User: A tryptophan sits on a loop of my target, a low-complexity protein from Leptolyngbya sp. 'hensonii', possibly just one domain of it. I have a 93-residue minibinder aimed at that spot.

Target: MKLKLLVGTTLLSFLWAMAPAQAENPANLKLLLTTNQCIWCYLGDARLSGASLPGAVVAGSSFENADLSNANLSNTNMIGTDLRGANLEGANLEGANLAGADTEGANFKNANLKGARMPDGRIHP

Starting binder: DKLSKDELVRLLVEILEQLLEDGYTPTEIQEIVAKIIEKVMGPDSEVYKRIKAIMEAGNNEGFNVENLLRFLARRMTEDEFEKFYRKLAEEAQ

The predicted pose of the binder on its target:
């Protein structure tokens, strides 16, 4: 985008707040669902509840405020992901690698984290 | 006179997006970034090791330069990130 934005933060924030569906990137969502890979992708606000993504490679990607509830994320590569505010309730994260992920405000209630590498690098029992 | 991390991210996005328009691949951009991070942070730093691990993870079809830059900004001090900016701007010349 080549738009010149002299007072950018207020205008950009307004645009994003007005149209949450426009904040999703349907090309990235299609890429993830068809290839099981999306590295350094923007997937903020993605609606992925119940999605089947075992072994997916999403390192470096943003899932800020995404709905990943009840998703199968077993054995996923989630190194360095942005999970701030994401809903992971009931998700299967068994064996997932969350090293370096930012999980501030994320909801892990009832998630299966057995064997997952947590953001600090420790393995969850 | 000092630029904030947010201002530096905006300037860096312009630089990296220009490199993409000039025909650099996402892989080449990540290699340039990793080389500079190694110099600024050192080869044993968590940031450098994490970048290398992400680069080894697979293809880059969804590559987003702002996500990469904000990943770095969250893990570097203001002085480190400004040094990264200056070196990257020199490399882009």
């Amino acid at each position: 985008m080549k738009l010149k934005l002299l007072v950018g933060t207020t205008l950009l924030s307004f645009l994003w707040a007005m149209a949450p569906a426009q904040a999703e990137n349907p090309a990235n969502l299609k890429l993830l669902l068809t290839t099981n890979q999306c590295i350094w992708c923007y997937l903020g606000d993605a609606r992925l509840s119940g999605a089947s993504l075992p072994g997916a490679v999403v390192a470096g990607s943003s899932f800020e405020n995404a709905d990943l509830s009840n998703a199968n994320l077993s054995n996923t590569n989630m190194i360095g992901t942005d999970l701030r505010g994401a809903n992971l309730e009931g998700a299967n994260l068994e064996g997932a690698n969350l090293a370096g992920a930012d999980t501030e405000g994320a909801n892990f209630k009832n998630a299966n984290l057995k064997g997952a590498r947590m953001p600090d690098g420790r393995i969850h029992p | 006179d000092k630029l904030s991390k947010d201002e530096l991210v905006r300037l860096l996005v312009e630089i990296l997006e220009q490199l993409l328009e000039d025909g650099y691949t996402p892989t080449e951009i990540q290699e340039i970034v990793a080389k500079i991070i190694e110099k600024v942070m050192g080869p044993d730093s968590e940031v450098y090791k994490r970048i290398k691990a992400i680069m080894e993870a697979g293809n880059n079809e969804g590559f987003n330069v702002e996500n990469l830059l904000r990943f770095l900004a969250r893990r570097m001090t203001e002085d480190e990130f400004e040094k990264f900016y200056r070196k990257l701007a020199e490399e882009a010349q």

How do they meet?

Reply: That tryptophan is the target's Trp40, on a site made mostly of loops. The binder faces it with helices 2, 3 and 4 and the loop joining the last two. Every structure and effect on binding here is computed, and none is measured.

User: Describe the change in predicted affinity from the mutations Q30E and E61D.

Reply: Predicted affinity holds steady. On binder helix 2, Glu30 keeps the hydrogen bond Gln30 makes to the target's Trp40 and also leans against it. In the loop, the shorter Asp61 still reaches the target's Leu31. The starting binder remains the best design so far.

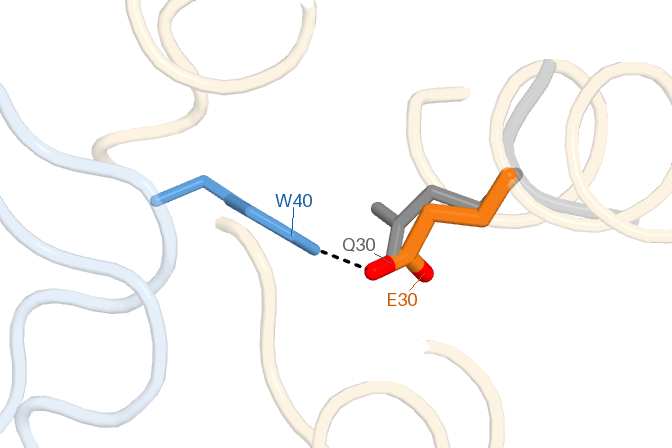
Q30E beside target Trp40, with the old side chain gray, the new one orange and the target blue. Throughout, dashed lines are the polar contacts of just the one model drawn; a bond that most other predictions lack is treated as absent in the text.

User: Does N64I weaken or strengthen binding?

Reply: It weakens predicted binding and is dropped. The binder's loop residue Asn64 forms a backbone-to-backbone hydrogen bond with the target's Trp40, whereas Ile64 only grazes target Leu31. Binder Phe71 also loses target Gly80, and binder Arg74 its salt bridge to target Asp102. A branched side chain may disfavor the loop shape that aligns the backbones.

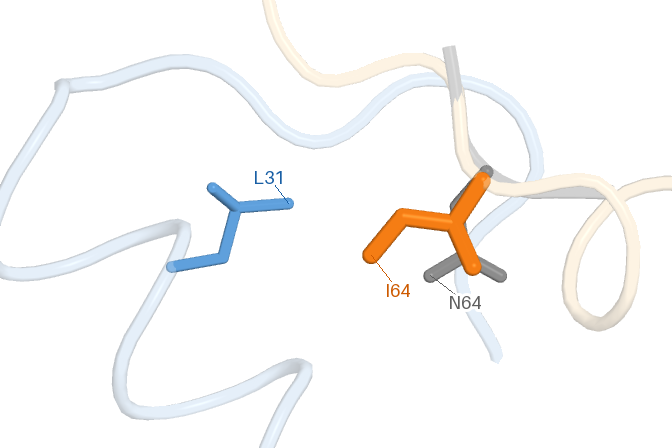
N64I near target Leu31, with the old binder overlaid on the new pose.

User: Would F63M with F71L help or hurt?

Reply: Hurt, badly, in the prediction. Binder Phe63 in the loop and Phe71 on helix 4 both rest against the target's Trp40, and Phe71 also covers target Gly80. The variant cannot be placed reliably. Losing aromatic surface is a plausible cause, though either mutation could be responsible.

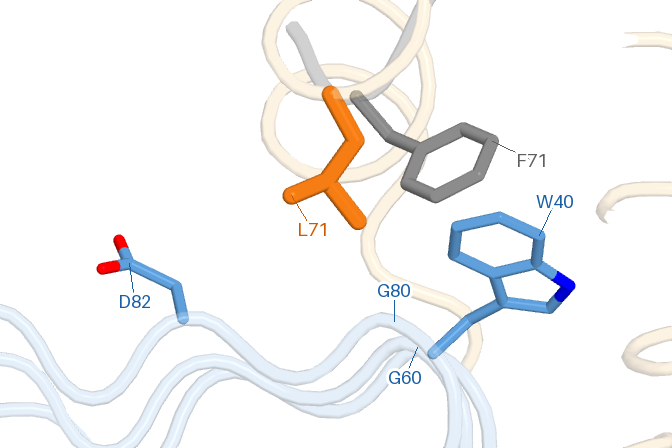
F71L with target Trp40, Gly60, Gly80 and Asp82, overlaid on the earlier pose.

User: How's binding affected by I54F and R74Y?

Reply: Very negatively, as modelled, with no dependable pose. On binder helix 3, Ile54 fits against the target's Trp40, Ala59 and Gly60, while Arg74 on helix 4 pairs with target Asp102. A ring might crowd the first spot, and tyrosine removes the charge from the second. This trial cannot separate the effects.

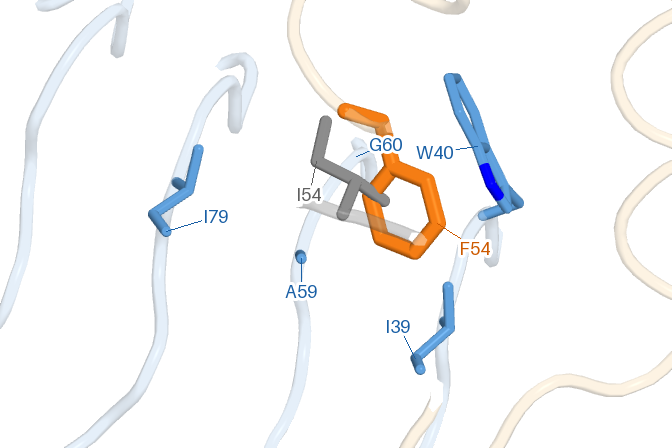
I54F among target Ile39, Trp40, Ala59, Gly60 and Ile79.

User: Would D22Q, N59P and N64D together disrupt binding?

Reply: No, they enhance predicted binding, making this the best design so far. Position 22, on binder helix 1, has no lasting target contact either way. In the loop, Pro59 hydrogen-bonds to the target's Gln37 as Asn59 does, with the bond now involving backbone. Asp64 keeps the backbone bond to target Trp40 and adds contact with Tyr42. Proline may stiffen the loop, but no single mutation can take the credit.

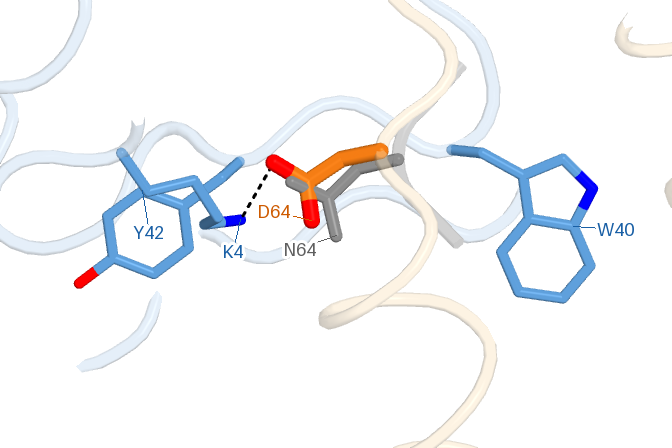
N64D with target Lys4, Trp40 and Tyr42.

User: From that design, what happens to predicted affinity with L68I and R75P?

Reply: It falls sharply, and the pose becomes uncertain. Both lie on binder helix 4, where Leu68 touches the target's Trp40 and Arg75 bonds to the target's Gly100 backbone and Asp102. Proline cannot supply those bonds and tends to break helices, so it is the likelier cause, though isoleucine may contribute.

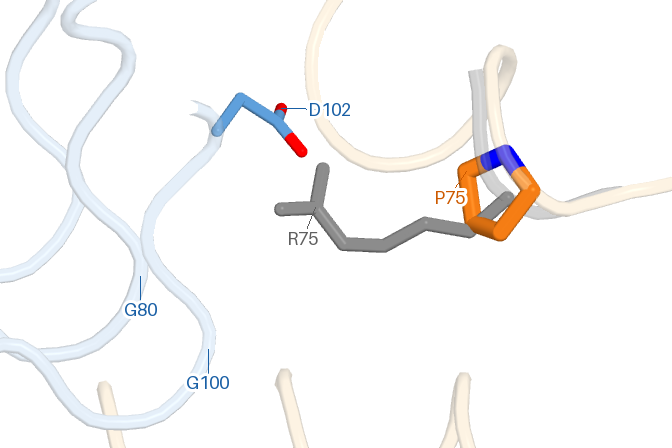
R75P with target Gly80, Gly100 and Asp102, overlaid on the earlier pose.

User: Do A57Y and G58L weaken or strengthen the interaction?

Reply: They are predicted to weaken it greatly. Binder Ala57, ending helix 3, brushes the target's Ile39, Val57, Ala59 and Asn77, and binder Gly58 skims Ile39. No trustworthy complex emerges with the larger residues. They may lack room, or the turn may need glycine's flexibility.

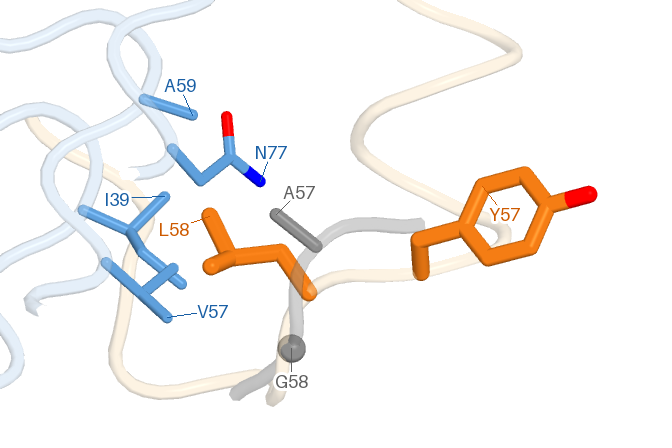
A57Y and G58L with target Ile39, Val57, Ala59 and Asn77, overlaid on the earlier pose.

User: Would A53S with I54P help or hurt?

Reply: Hurt, by a wide predicted margin, leaving the binder without a convincing position. Binder Ala53 only lightly meets the target's Ile79, but proline at 54 removes the isoleucine lying against target Trp40 and probably distorts helix 3. Serine's share is unknown.

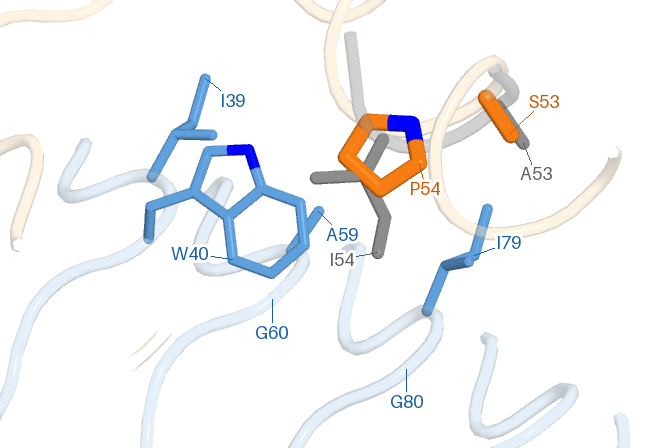
I54P and A53S with target Ile39, Trp40, Ala59, Gly60, Ile79 and Gly80, overlaid on the earlier pose.

User: How's binding affected by R74K?

Reply: Very negatively in the prediction, despite the conserved charge. In the best design so far, binder Arg74 forms salt bridges with the target's Asp82 and Asp102 while lying against target Arg84. Lysine keeps only the unfavorable closeness to that positive charge. Binder Arg75 also loses its salt bridge, and binder Arg50 leaves target Gly80 and Gly100. Arginine's broad, flat tip seems able to span the aspartates where lysine's cannot.

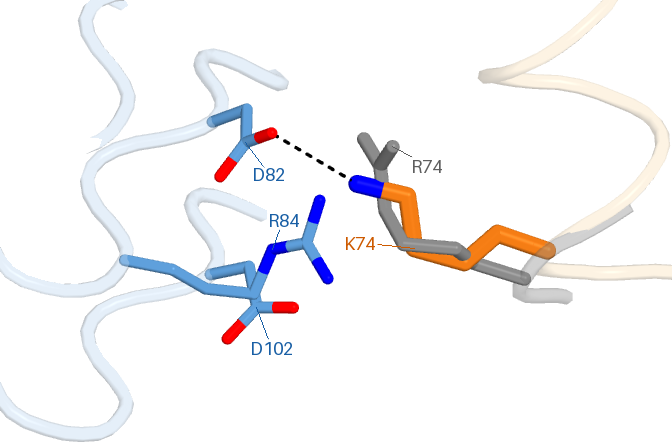
R74K with target Asp82, Arg84 and Asp102.

User: Would D64W and N67L disrupt binding?

Reply: Yes, predicted binding is severely disrupted, and no pose is credible. Binder Asp64 holds the backbone bond to the target's Trp40, while Asn67 on helix 4 hydrogen-bonds to the backbone of target Trp40, Cys41 and Gly60. Either bulkier replacement might push these surfaces apart.

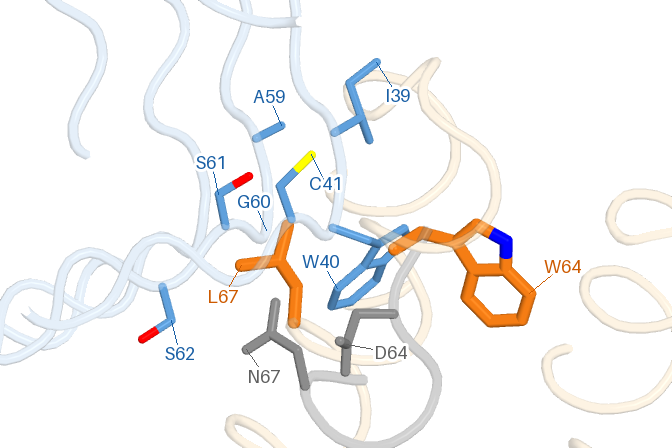
N67L and D64W with target Ile39, Trp40, Cys41, Ala59, Gly60, Ser61 and Ser62, overlaid on the earlier pose.

User: Describe the change in predicted affinity from I51F and L68M.

Reply: It rises, and this becomes the best design so far. Binder Phe51 on helix 3 and Met68 on helix 4 both contact the target's Trp40, like their predecessors, and binder Ala57 now settles against target Ile39. An aromatic ring and a flexible methionine may fit the tryptophan more closely, but their contributions cannot be separated.

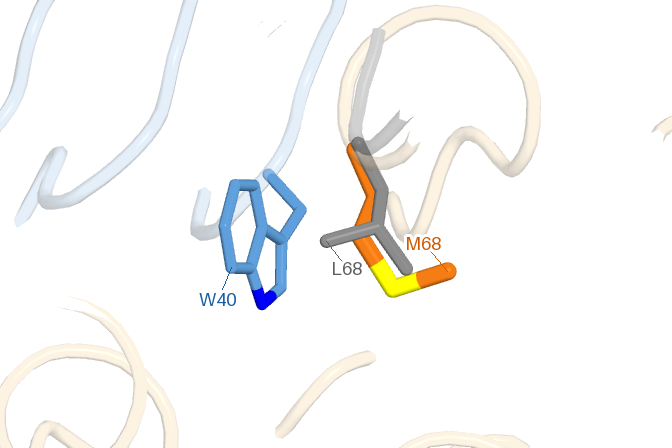
L68M beside target Trp40.

User: With those in place, does I54Y weaken or strengthen binding?

Reply: It weakens predicted binding drastically. Binder Ile54 nestles against the target's Trp40, Ala59 and Gly60, and with tyrosine there the complex has no reliable arrangement. Because this mutation comes alone, it supports the idea that the space is too tight for a ring.

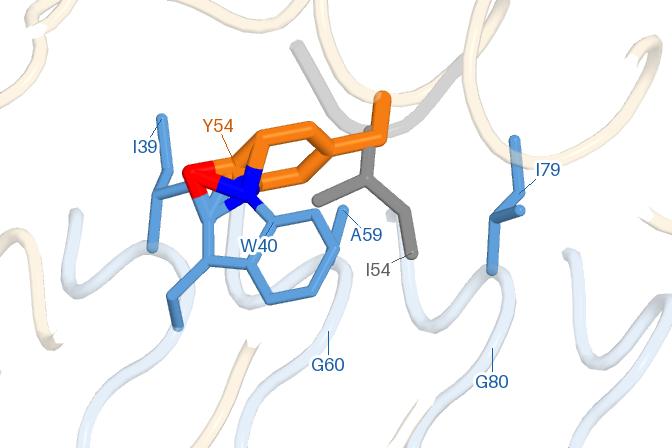
I54Y among target Ile39, Trp40, Ala59, Gly60, Ile79 and Gly80.

User: Would N67V help or hurt?

Reply: Help, according to the prediction, so Val67 joins the best design so far. The binder trades asparagine's hydrogen bonds to the target backbone for close contact with target Trp40, Cys41, Tyr42 and Ser61. A compact nonpolar side chain apparently suits this spot better. The earlier Leu67 is larger and comes paired with D64W, so it says little against that reading.

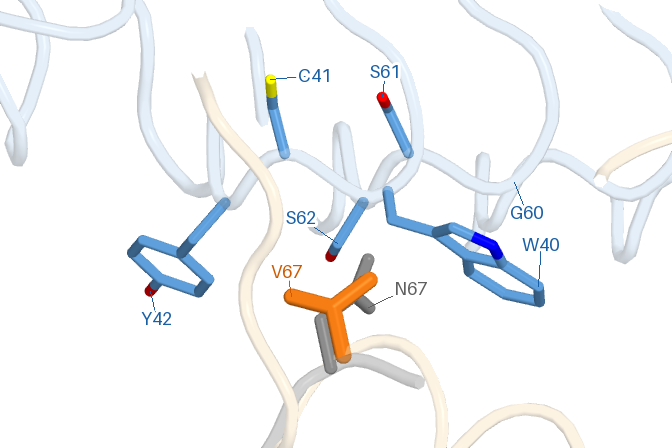
N67V with target Trp40, Cys41, Tyr42, Gly60, Ser61 and Ser62.

User: How's binding affected by I54D?

Reply: Very negatively, as computed. Binder Asp54 still touches the target's Trp40 but loses Ala59 and Gly60. Binder Gln30 swaps its hydrogen bond to Trp40 for simple contact, and binder Arg50 leaves target Ala99 and Gly100. Burying a charge in this nonpolar spot is probably costly.

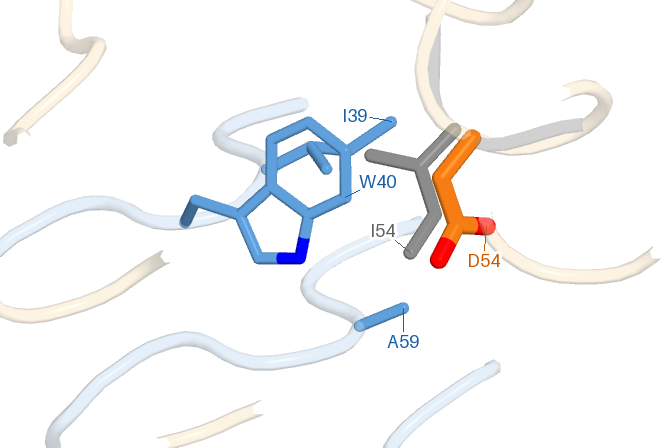
I54D with target Ile39, Trp40 and Ala59, with the old binder overlaid on the new pose.

User: Would A57S and R75K disrupt binding?

Reply: No, predicted binding looks undisturbed. Binder Ser57 stays against the target's Ile39 and adds a hydrogen bond to Asn77. Lys75 preserves arginine's bonds to the target's Gly100 backbone and Asp102, and binder Ile54 picks up target Ile79. Lysine seems adequate here, unlike at 74, but with no net gain neither mutation is kept.

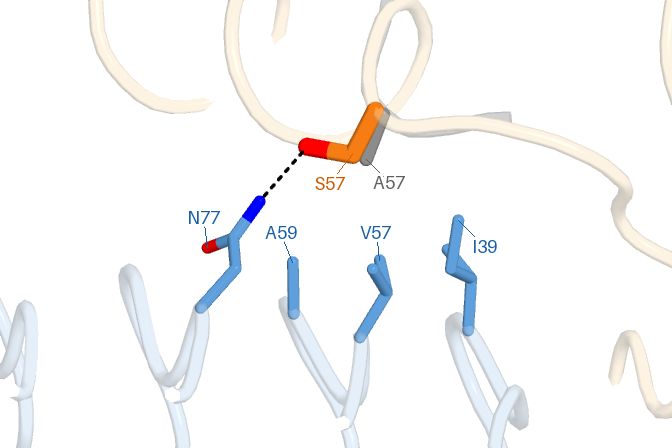
A57S with target Ile39, Val57, Ala59 and Asn77.

User: What does R50W do to predicted affinity?

Reply: It holds steady. On binder helix 3, Arg50 lies across the target's Ile79, Gly80, Ala99 and Gly100. Trp50 retains the last two, while binder Ile54 gains Ile79. The position seems to offer surface coverage more than charge. Arginine stays.

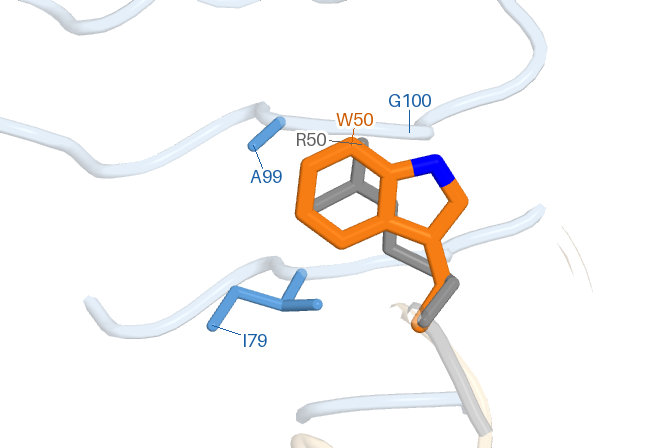
R50W with target Ile79, Ala99 and Gly100, with the old binder overlaid on the new pose.

User: Does V67Q weaken or strengthen binding?

Reply: It weakens predicted binding, so valine stays. Binder Gln67 touches the target's Trp40 and Ser62 and hydrogen-bonds to the Gly60 backbone, but gives up Cys41, Tyr42 and Ser61. As with asparagine, polar bonding appears to be worth less here than valine's snug fit.

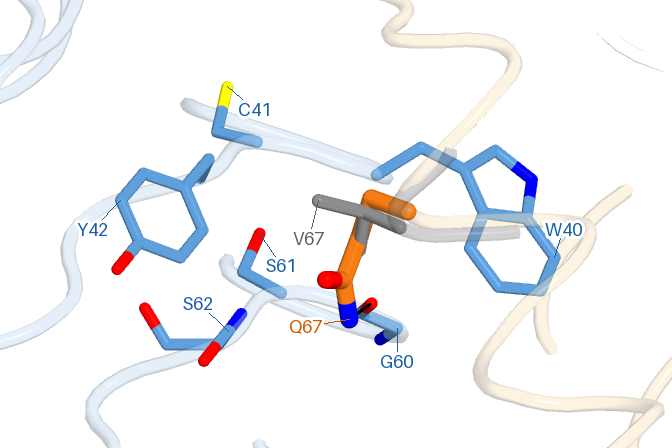
V67Q with target Trp40, Cys41, Tyr42, Gly60, Ser61 and Ser62.

User: Would E61D alone help or hurt?

Reply: Neither, really, in the prediction. Either acidic residue in the binder's loop reaches the target's Leu31, so length seems to matter little. Binder Ile54 gains target Ile79 without evident benefit, and Glu61 is retained.

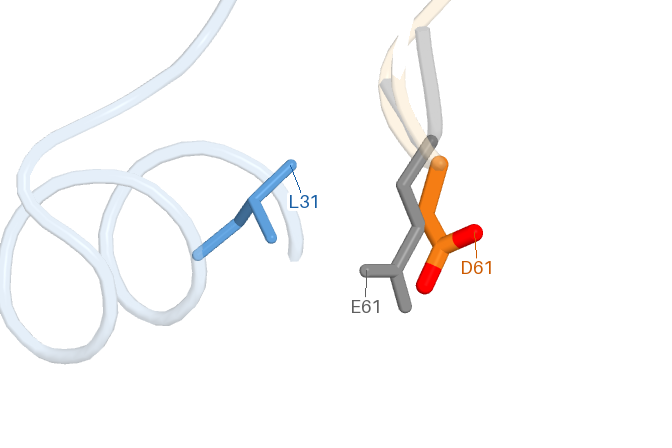
E61D beside target Leu31.

User: How's binding affected by A57E?

Reply: It is predicted to stay about the same. Binder Glu57 leaves the target's Ile39 for Val57 and Asn77, hydrogen-bonding to the latter. Binder Asn60 gains bonds to the backbone of target Gln37 and Ile39, while binder Pro59 loses contact with Gln37. The gains and losses may cancel, and Ala57 stays.

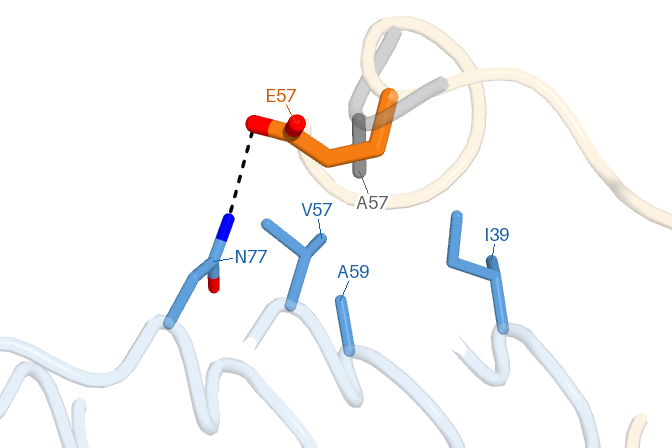
A57E with target Ile39, Val57, Ala59 and Asn77.

User: Which design is best overall, and what does this target want?

Reply: The best carries D22Q, I51F, N59P, N64D, N67V and L68M. Its predicted binding is far better than the starting binder's, and its interface is modelled with confidence.

Final binder: DKLSKDELVRLLVEILEQLLEQGYTPTEIQEIVAKIIEKVMGPDSEVYKRFKAIMEAGPNEGFDVEVMLRFLARRMTEDEFEKFYRKLAEEAQ

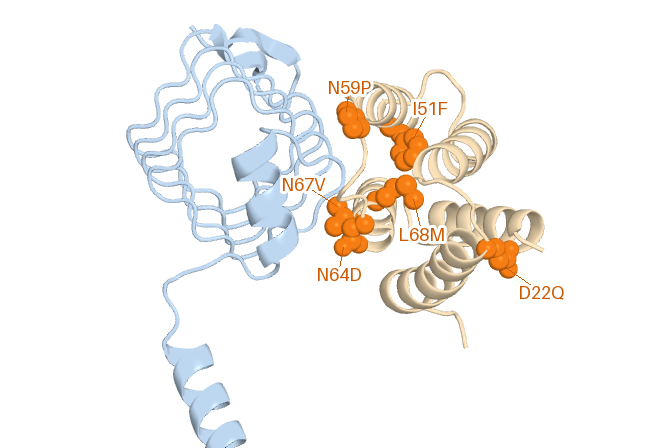
The whole final complex, with the target pale blue, the binder pale orange and side chains that differ from the start as orange spheres.

The predictions favor a close, nonpolar enclosure around the target's Trp40, built from binder Phe51, Ile54, Phe63, Val67, Met68 and Phe71. The clearest preferences are isoleucine at 54 and compact valine at 67, since support for the others comes from combined mutations. Binder Gln30 adds a hydrogen bond to the tryptophan, and aspartate or asparagine at 64 preserves the backbone pairing with it.

At the target's Asp82 and Asp102, the predictions favor arginine specifically at binder position 74, with arginine or lysine at 75. There is more freedom around the edges, where the binder tolerates tryptophan at 50, serine or glutamate at 57, and aspartate at 61.

The predictions argue against a ring or a negative charge at binder position 54, isoleucine at 64, glutamine at 67 and lysine at 74. Less certainly, they also disfavor proline within the contacting helices, added bulk at 57 and 58 together, and giving up both Phe63 and Phe71.